Designing an antibody Fv against a bacterial HTH cro/C1-type domain

The site on this bacterial HTH cro/C1-type domain-containing protein posed a problem of mixed chemistry. Across a few short helices and loops, hydrophobic side chains lay beside polar groups and a cluster of positive charges, so a binder had to cover the greasy patches without stranding the polar atoms next to them. All structures and binding outcomes described here were computed, and none was measured in an assay.

Target sequence: MITELNNKQQSKADKELAAYRLRQARIDAGYPTANHASVSFGWSIKTYLQHEEAKRPFNAETALKYSKAFKVSSVWLLGGNADV

Starting Fv: VH: QVQLPESGPRLVKPSETLSLTCSVSGESVSSTLSRWTWIRQHPGKGLEWIGNIAYNGHTNYSPSLKTRLTISIDTSKNQFYLRLNSATAADTAVYYCARAAAERDESGLYYLHIDVWGQGTTVTVSS VL: DIVMTQSPLSLPVTPGEPASISCRSSQSLDDDDDGSDLDWYLQKPGQSPQLLIYLESNRASGVPDRFSGSGSGTYFTLKISRVEAEDVGVYYCMQSEDTPRTFGQGTKVEIK

Binder residues are marked HC (heavy chain) or LC (light chain) and numbered sequentially along each chain; unmarked residues belong to the target. In the starting model, the heavy chain lay along the helix bearing N35, H36, V39 and S40 and reached F41 and I45. The light chain surrounded K46 with acidic side chains and backbone hydrogen bonds. Each candidate was built on the best design up to that point, called the current lead.

Judged against the starting design, HC Y111T conferred no change in predicted binding. The CDR-H3 tyrosine had only grazed I45, and threonine did the same, so the ring apparently contributed little. The substitution was not kept.

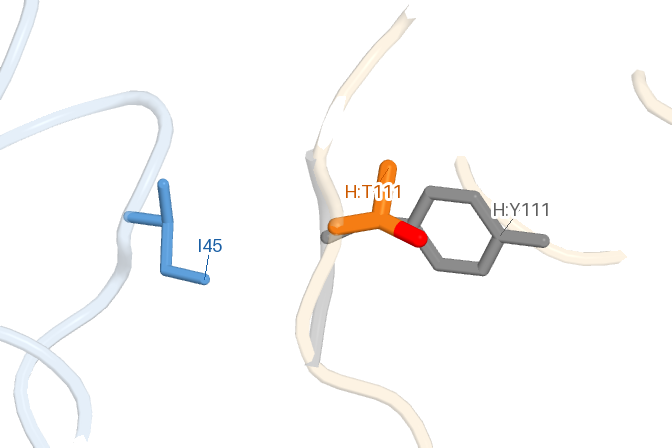
HC Y111T beside target I45, with the old side chain in gray, the new one in orange and the target in blue. Each close-up shows one of several predicted models, with close polar atoms joined by dashes; only those that persist from model to model count as bonds in the text.

The computed effect of HC R35Y + HC Y110F + LC G35D + LC D37E on binding was detrimental, and the set was dropped. HC R35 had hydrogen-bonded to the V39 and S40 backbone, and HC Y110 had rested against N35 and I45. LC G35 had made a backbone hydrogen bond to K46, while LC D37 engaged S44 and K46. Crowding around that lysine was one possible cause, but the variant could not be placed reliably and no single substitution could be blamed.

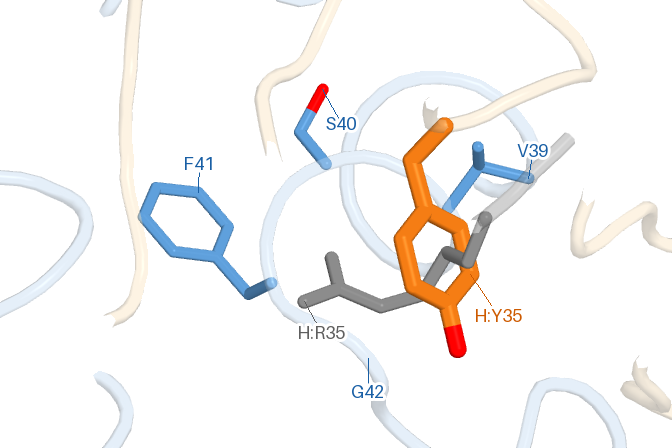
HC R35Y with target V39, S40, F41 and G42.

Relative to the current lead, HC N56H probably bound better in the model. The CDR-H2 asparagine had only skimmed Y31 and S40, whereas histidine settled against S40. Its larger, flat ring plausibly filled the gap while staying polar enough to suit a serine neighbor. This candidate became the lead.

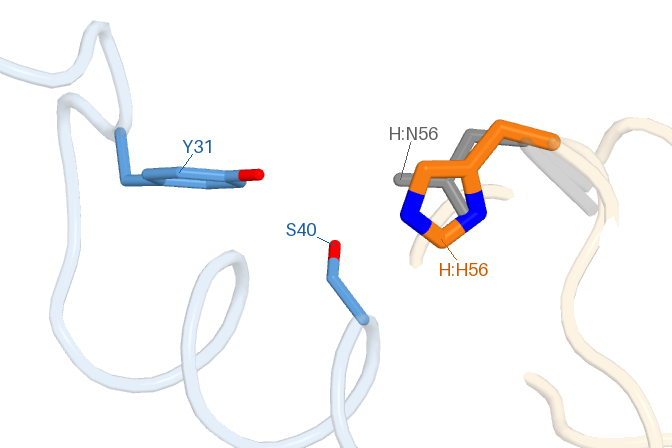
HC N56H with target Y31 and S40.

HC T32Y was predicted to be neutral for binding. Threonine and tyrosine both leaned on H36 from CDR-H1, so there seemed to be room for an aromatic ring but no reward for it. The lead kept threonine.

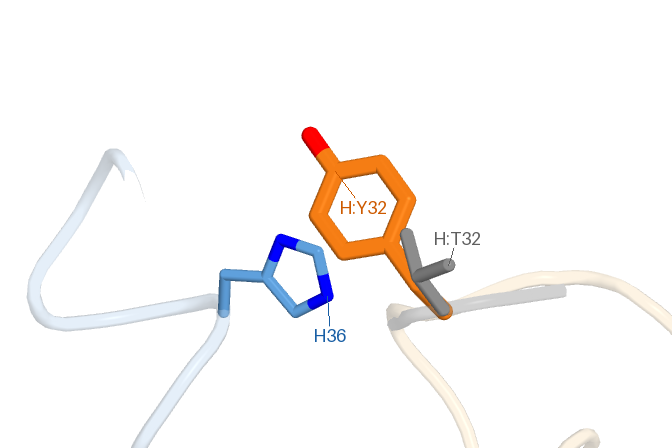
HC T32Y with target H36.

Judged against the current lead, HC N60T left predicted binding about the same and was not adopted. The CDR-H2 asparagine had hydrogen-bonded to the F41 backbone, and the shorter threonine made no lasting contact. Elsewhere, the salt bridge from LC D30 to R56 disappeared, HC Y110 replaced HC L112 against I45, and HC L33 met N35. The hydrogen bond was apparently either dispensable or offset by these shifts.

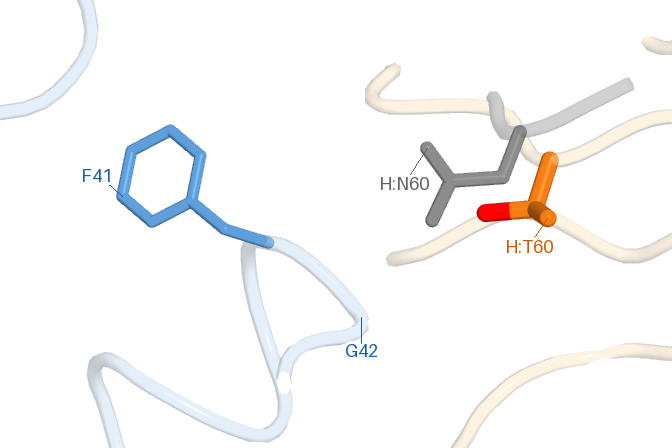
HC N60T with target F41 and G42.

The modelled effect of HC T32I + HC L33F + HC S34A + LC D37N was detrimental, and the lead stood. The three CDR-H1 residues had lain near N35, H36 and V39, with only HC T32 in firm contact. LC D37 had formed a hydrogen bond to S44 and a salt bridge to K46, and a neutral asparagine cannot supply the latter. That loss was a reasonable suspect, though the other substitutions and an uncertain binding geometry left the cause open.

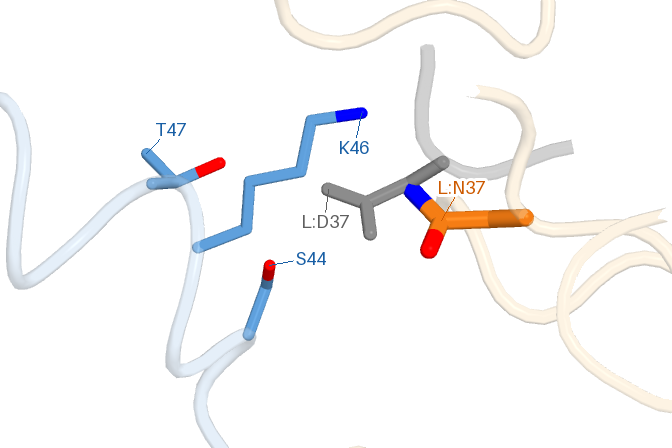
LC D37N with target S44, K46 and T47.

Relative to the current lead, HC R35L was predicted to bind better. Arginine in this CDR-H1 position had touched V39 and G42 and hydrogen-bonded to the V39 and S40 backbone. Leucine kept only the V39 contact, while HC L33 came against N35 and HC H56 gained a hydrogen bond to Y31. Burying a charge beside a valine may have cost more than arginine's hydrogen bonds repaid. Leucine was carried forward.

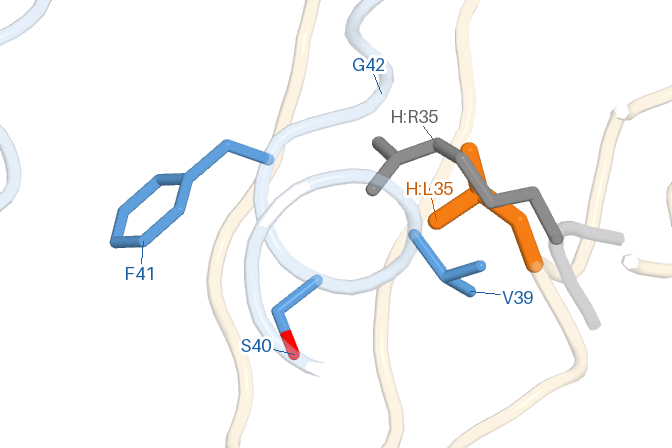
HC R35L with target V39, S40, F41 and G42.

HC L109V + HC Y110R + HC Y111T + HC H113Q was computed to be beneficial for binding, and all four entered the lead. Where HC Y110 had touched N35, arginine lay along K46 and L49 and formed a salt bridge with E53, though close to the like charge of K55. The other three positions had little or no target contact before or after. Earlier in CDR-H3, HC A102 and the HC E103 backbone gained contacts with N35, and HC E106 with T33, while HC H56 lost its bond to Y31. The gain may have reflected a better-seated loop and could not be assigned to one substitution.

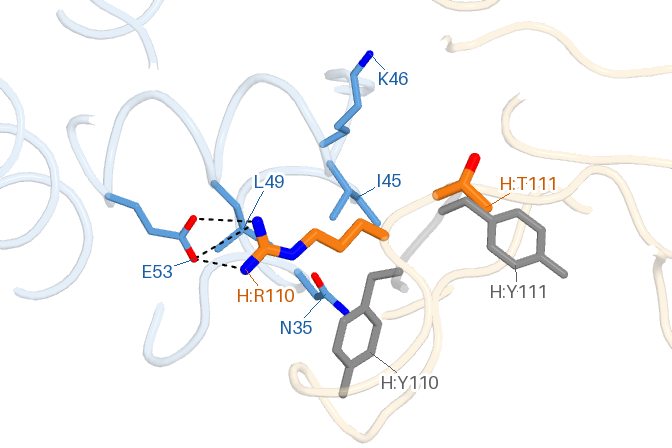
HC Y110R and HC Y111T with target N35, I45, K46, L49 and E53.

Judged against the current lead, HC A102V greatly diminished predicted binding and was rejected. Alanine had fitted against N35, and with valine no dependable complex emerged. A branched side chain was probably too bulky for the place where CDR-H3 met the helix.

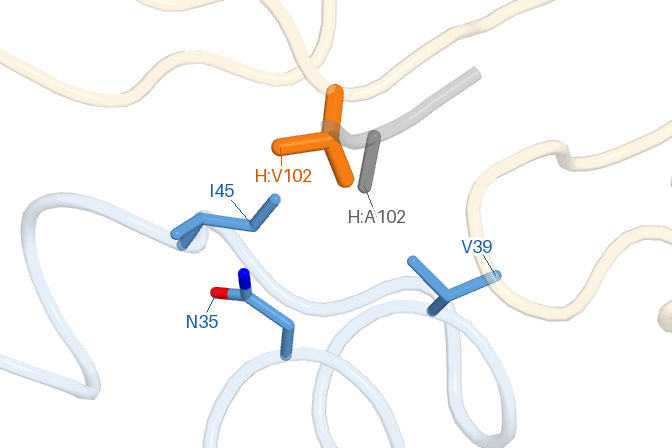
HC A102V with target N35, V39 and I45.

The effect of HC T32A on computed binding was detrimental, so threonine stayed. Alanine still reached H36, but HC A102 lost its contact with N35. Since tyrosine had been tolerated earlier, the position seemed to need some bulk beyond a methyl group, perhaps to keep the neighboring loops seated.

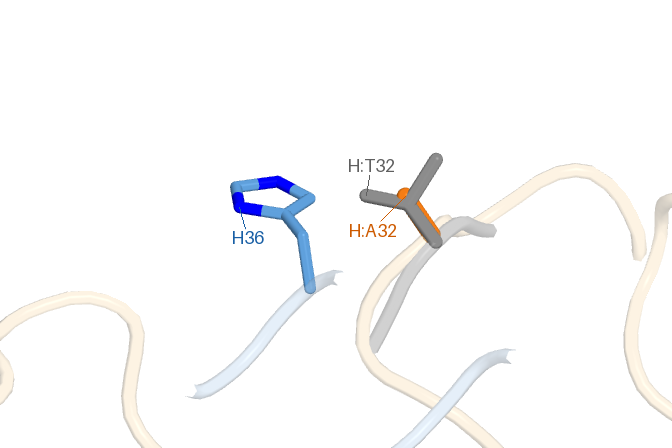
HC T32A with target H36.

Relative to the current lead, HC E106R probably bound worse in the model and was discarded. Glutamate had nestled against T33, A34 and N35, hydrogen-bonding to the backbone of the latter two. Exposed backbone NH groups at the start of a helix suit a carboxylate, and arginine, which cannot accept such bonds, found no stable contact. HC A102 and HC E103 also lost N35, and HC L35 lost V39. New contacts elsewhere, including HC H56 to Y31, evidently did not compensate.

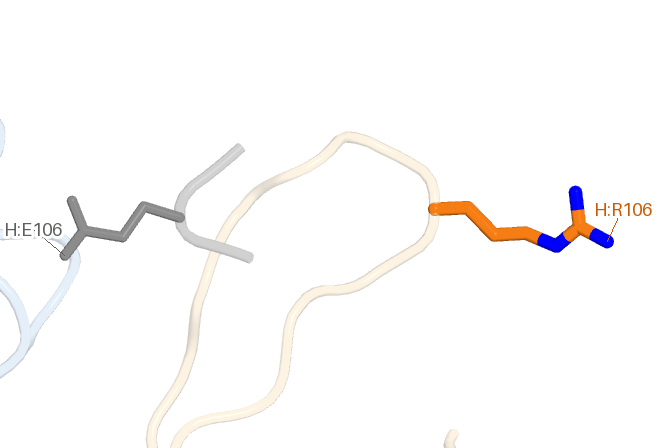
HC E106R, with the old binder laid onto the new pose and no target residue close enough to draw.

HC H56D was predicted to be strongly detrimental to binding, and histidine was retained. Its ring had rested on S40, whereas the aspartate variant had no trustworthy placement. Alongside the earlier asparagine, this suggested that a short side chain served less well than the ring, and that a negative charge made matters worse.

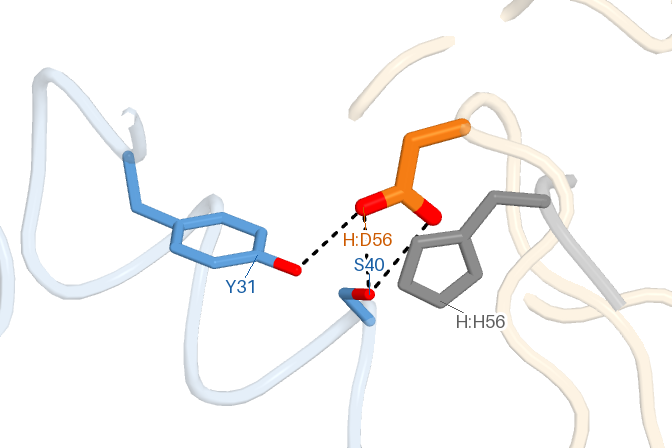
HC H56D with target Y31 and S40.

Judged against the current lead, HC L33E + HC L35H + LC S96N + LC R101G conferred much weaker predicted binding and was set aside. HC L35 had contacted V39 and HC L33 had brushed N35 and V39, while in CDR-L3, LC S96 and LC R101 had lightly touched S44 and G42, respectively. Replacing both leucines with polar residues may have spoiled the cover over V39, but the model gave no reliable arrangement that could separate the four effects.

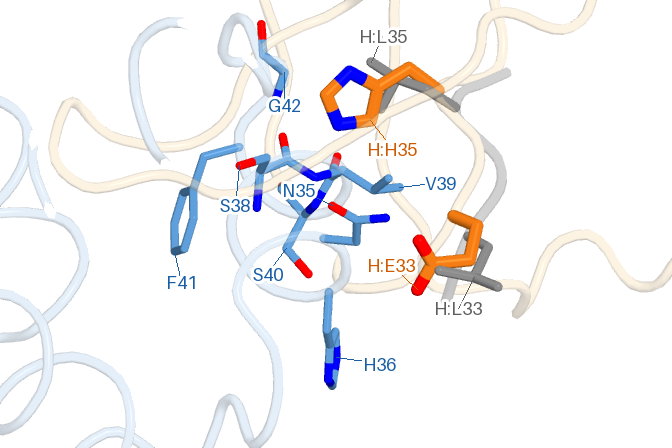
HC L35H and HC L33E, laid onto the earlier design's pose, with target N35, H36 and S38 through G42.

The modelled effect of LC D33N on binding was neutral, and the lead was unchanged. The CDR-L1 aspartate's salt bridge to K55 vanished, but neighboring LC D34 took it over. LC E97 also gained a hydrogen bond to T47, and LC D32 lost one to Q50. This acidic loop appeared to have charge to spare.

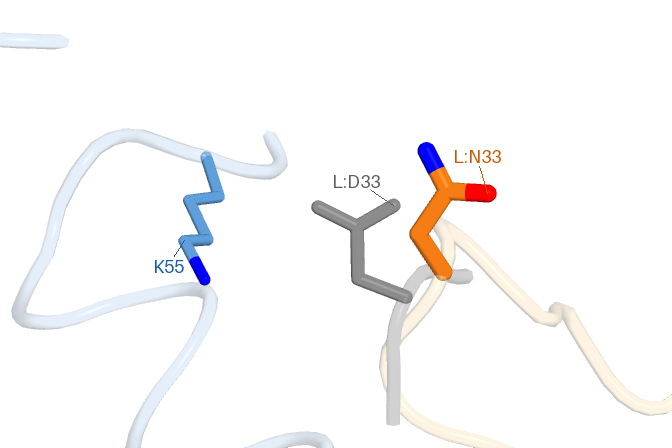
LC D33N with target K55.

Relative to the current lead, LC P100Q was expected to bind better and was carried forward. Neither residue at this CDR-L3 position held a contact with the target, but LC D32 in CDR-L1 newly lay against K46 and formed a salt bridge with it. Removing proline's backbone constraint may have let the light-chain loops adjust, although the contacts did not show how.

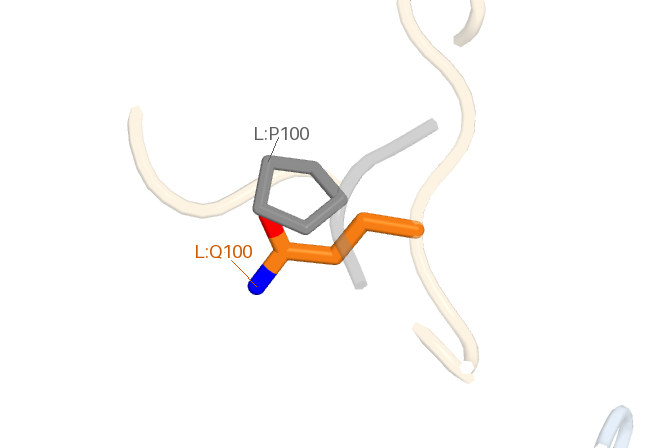
LC P100Q, with no target residue close enough to draw.

HC D105T was likely detrimental to binding, according to the prediction, and was not kept. Neither side chain engaged the target steadily, yet HC E103 lost its backbone hydrogen bond to N35 and HC E106 lost its hold on T33. The aspartate may have helped shape CDR-H3.

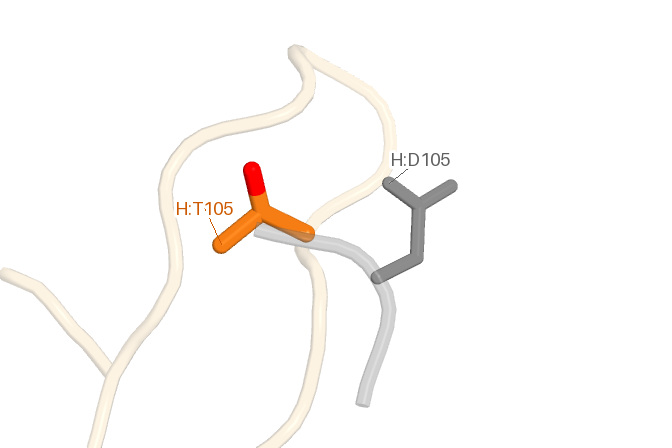
HC D105T, with the old binder laid onto the new pose and no target residue close enough to draw.

Judged against the current lead, HC L33F + LC D32Q + LC S36E + LC T99D diminished predicted binding and was dropped. HC F33 gave up the leucine's N35 contact and only grazed V39. LC Q32 lost the aspartate's salt bridge to K46 and hydrogen bond to Q50, while LC E36 stayed as marginal to K46 as the serine had been. LC D99 gained a salt bridge to K65, but HC E106 and HC R110 each lost contacts. The weaker grip on K46 was a plausible contributor that could not be isolated.

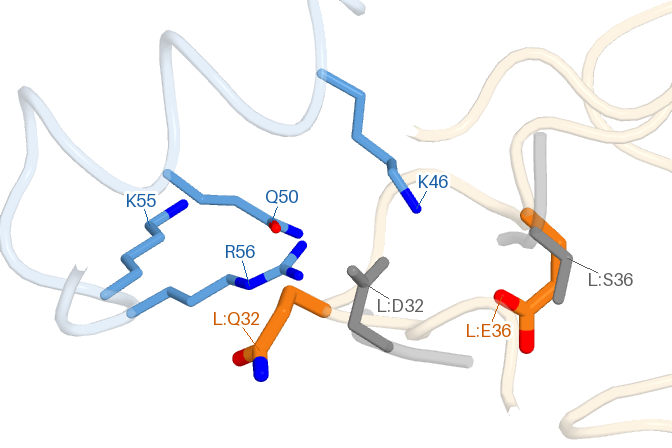
LC D32Q and LC S36E with target K46, Q50, K55 and R56.

The computed effect of HC R110Y on binding was neutral, and arginine remained. Restoring tyrosine traded the E53 salt bridge and the K46 and L49 contacts for contacts with N35 and I45, and removed the like charge near K55. Arginine alone was therefore unlikely to explain the earlier CDR-H3 gain. The links from HC E103 to N35 and HC E106 to T33 also disappeared, so their loss might not fully explain the HC D105T result.

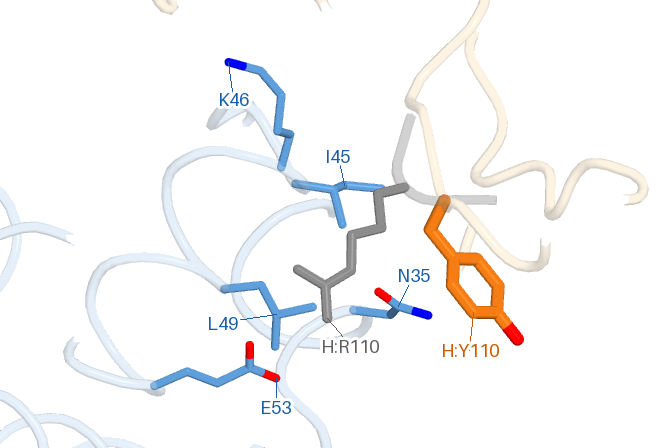
HC R110Y with target N35, I45, K46, L49 and E53.

The best design overall carried HC R35L + HC N56H + HC L109V + HC Y110R + HC Y111T + HC H113Q + LC P100Q. It was predicted to bind far better than the starting Fv, with a confidently modelled interface.

Final sequence: VH: QVQLPESGPRLVKPSETLSLTCSVSGESVSSTLSLWTWIRQHPGKGLEWIGNIAYHGHTNYSPSLKTRLTISIDTSKNQFYLRLNSATAADTAVYYCARAAAERDESGVRTLQIDVWGQGTTVTVSS VL: DIVMTQSPLSLPVTPGEPASISCRSSQSLDDDDDGSDLDWYLQKPGQSPQLLIYLESNRASGVPDRFSGSGSGTYFTLKISRVEAEDVGVYYCMQSEDTQRTFGQGTKVEIK

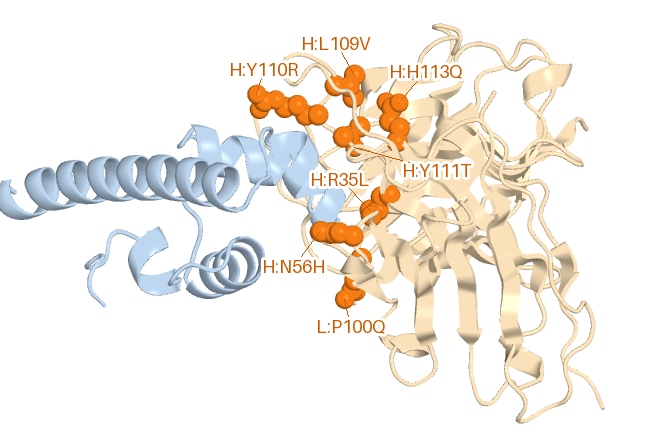
The final complex, with the target in pale blue, the binder in pale orange and side chains that differ from the start as orange spheres.

On the heavy-chain side, the predictions favored a close fit along the target from Y31 to F41. They preferred a carboxylate at HC 106 for the A34 and N35 backbone, a small residue at HC 102, and histidine at HC 56 beside Y31 and S40. HC 32 did better with more than a methyl group against H36. Leucine was preferred to arginine at HC 35, although in the final model it was HC L112 that covered V39 and I45. HC 110 accepted either arginine or tyrosine.

On the light-chain side, the favored designs surrounded K46 with LC D30, LC D32, LC D34, LC G35 and LC D37, and added salt bridges from LC D30 to R56 and LC D98 to K65. The case for keeping LC D32 and LC D37 rested on contacts and combined substitutions, while the charge at LC 33 was expendable. Away from direct contact, the predictions favored glutamine over proline at LC 100 and aspartate over threonine at HC 105. They argued most strongly against added bulk at HC 102 and aspartate at HC 56, and also against reversing the charge at HC 106.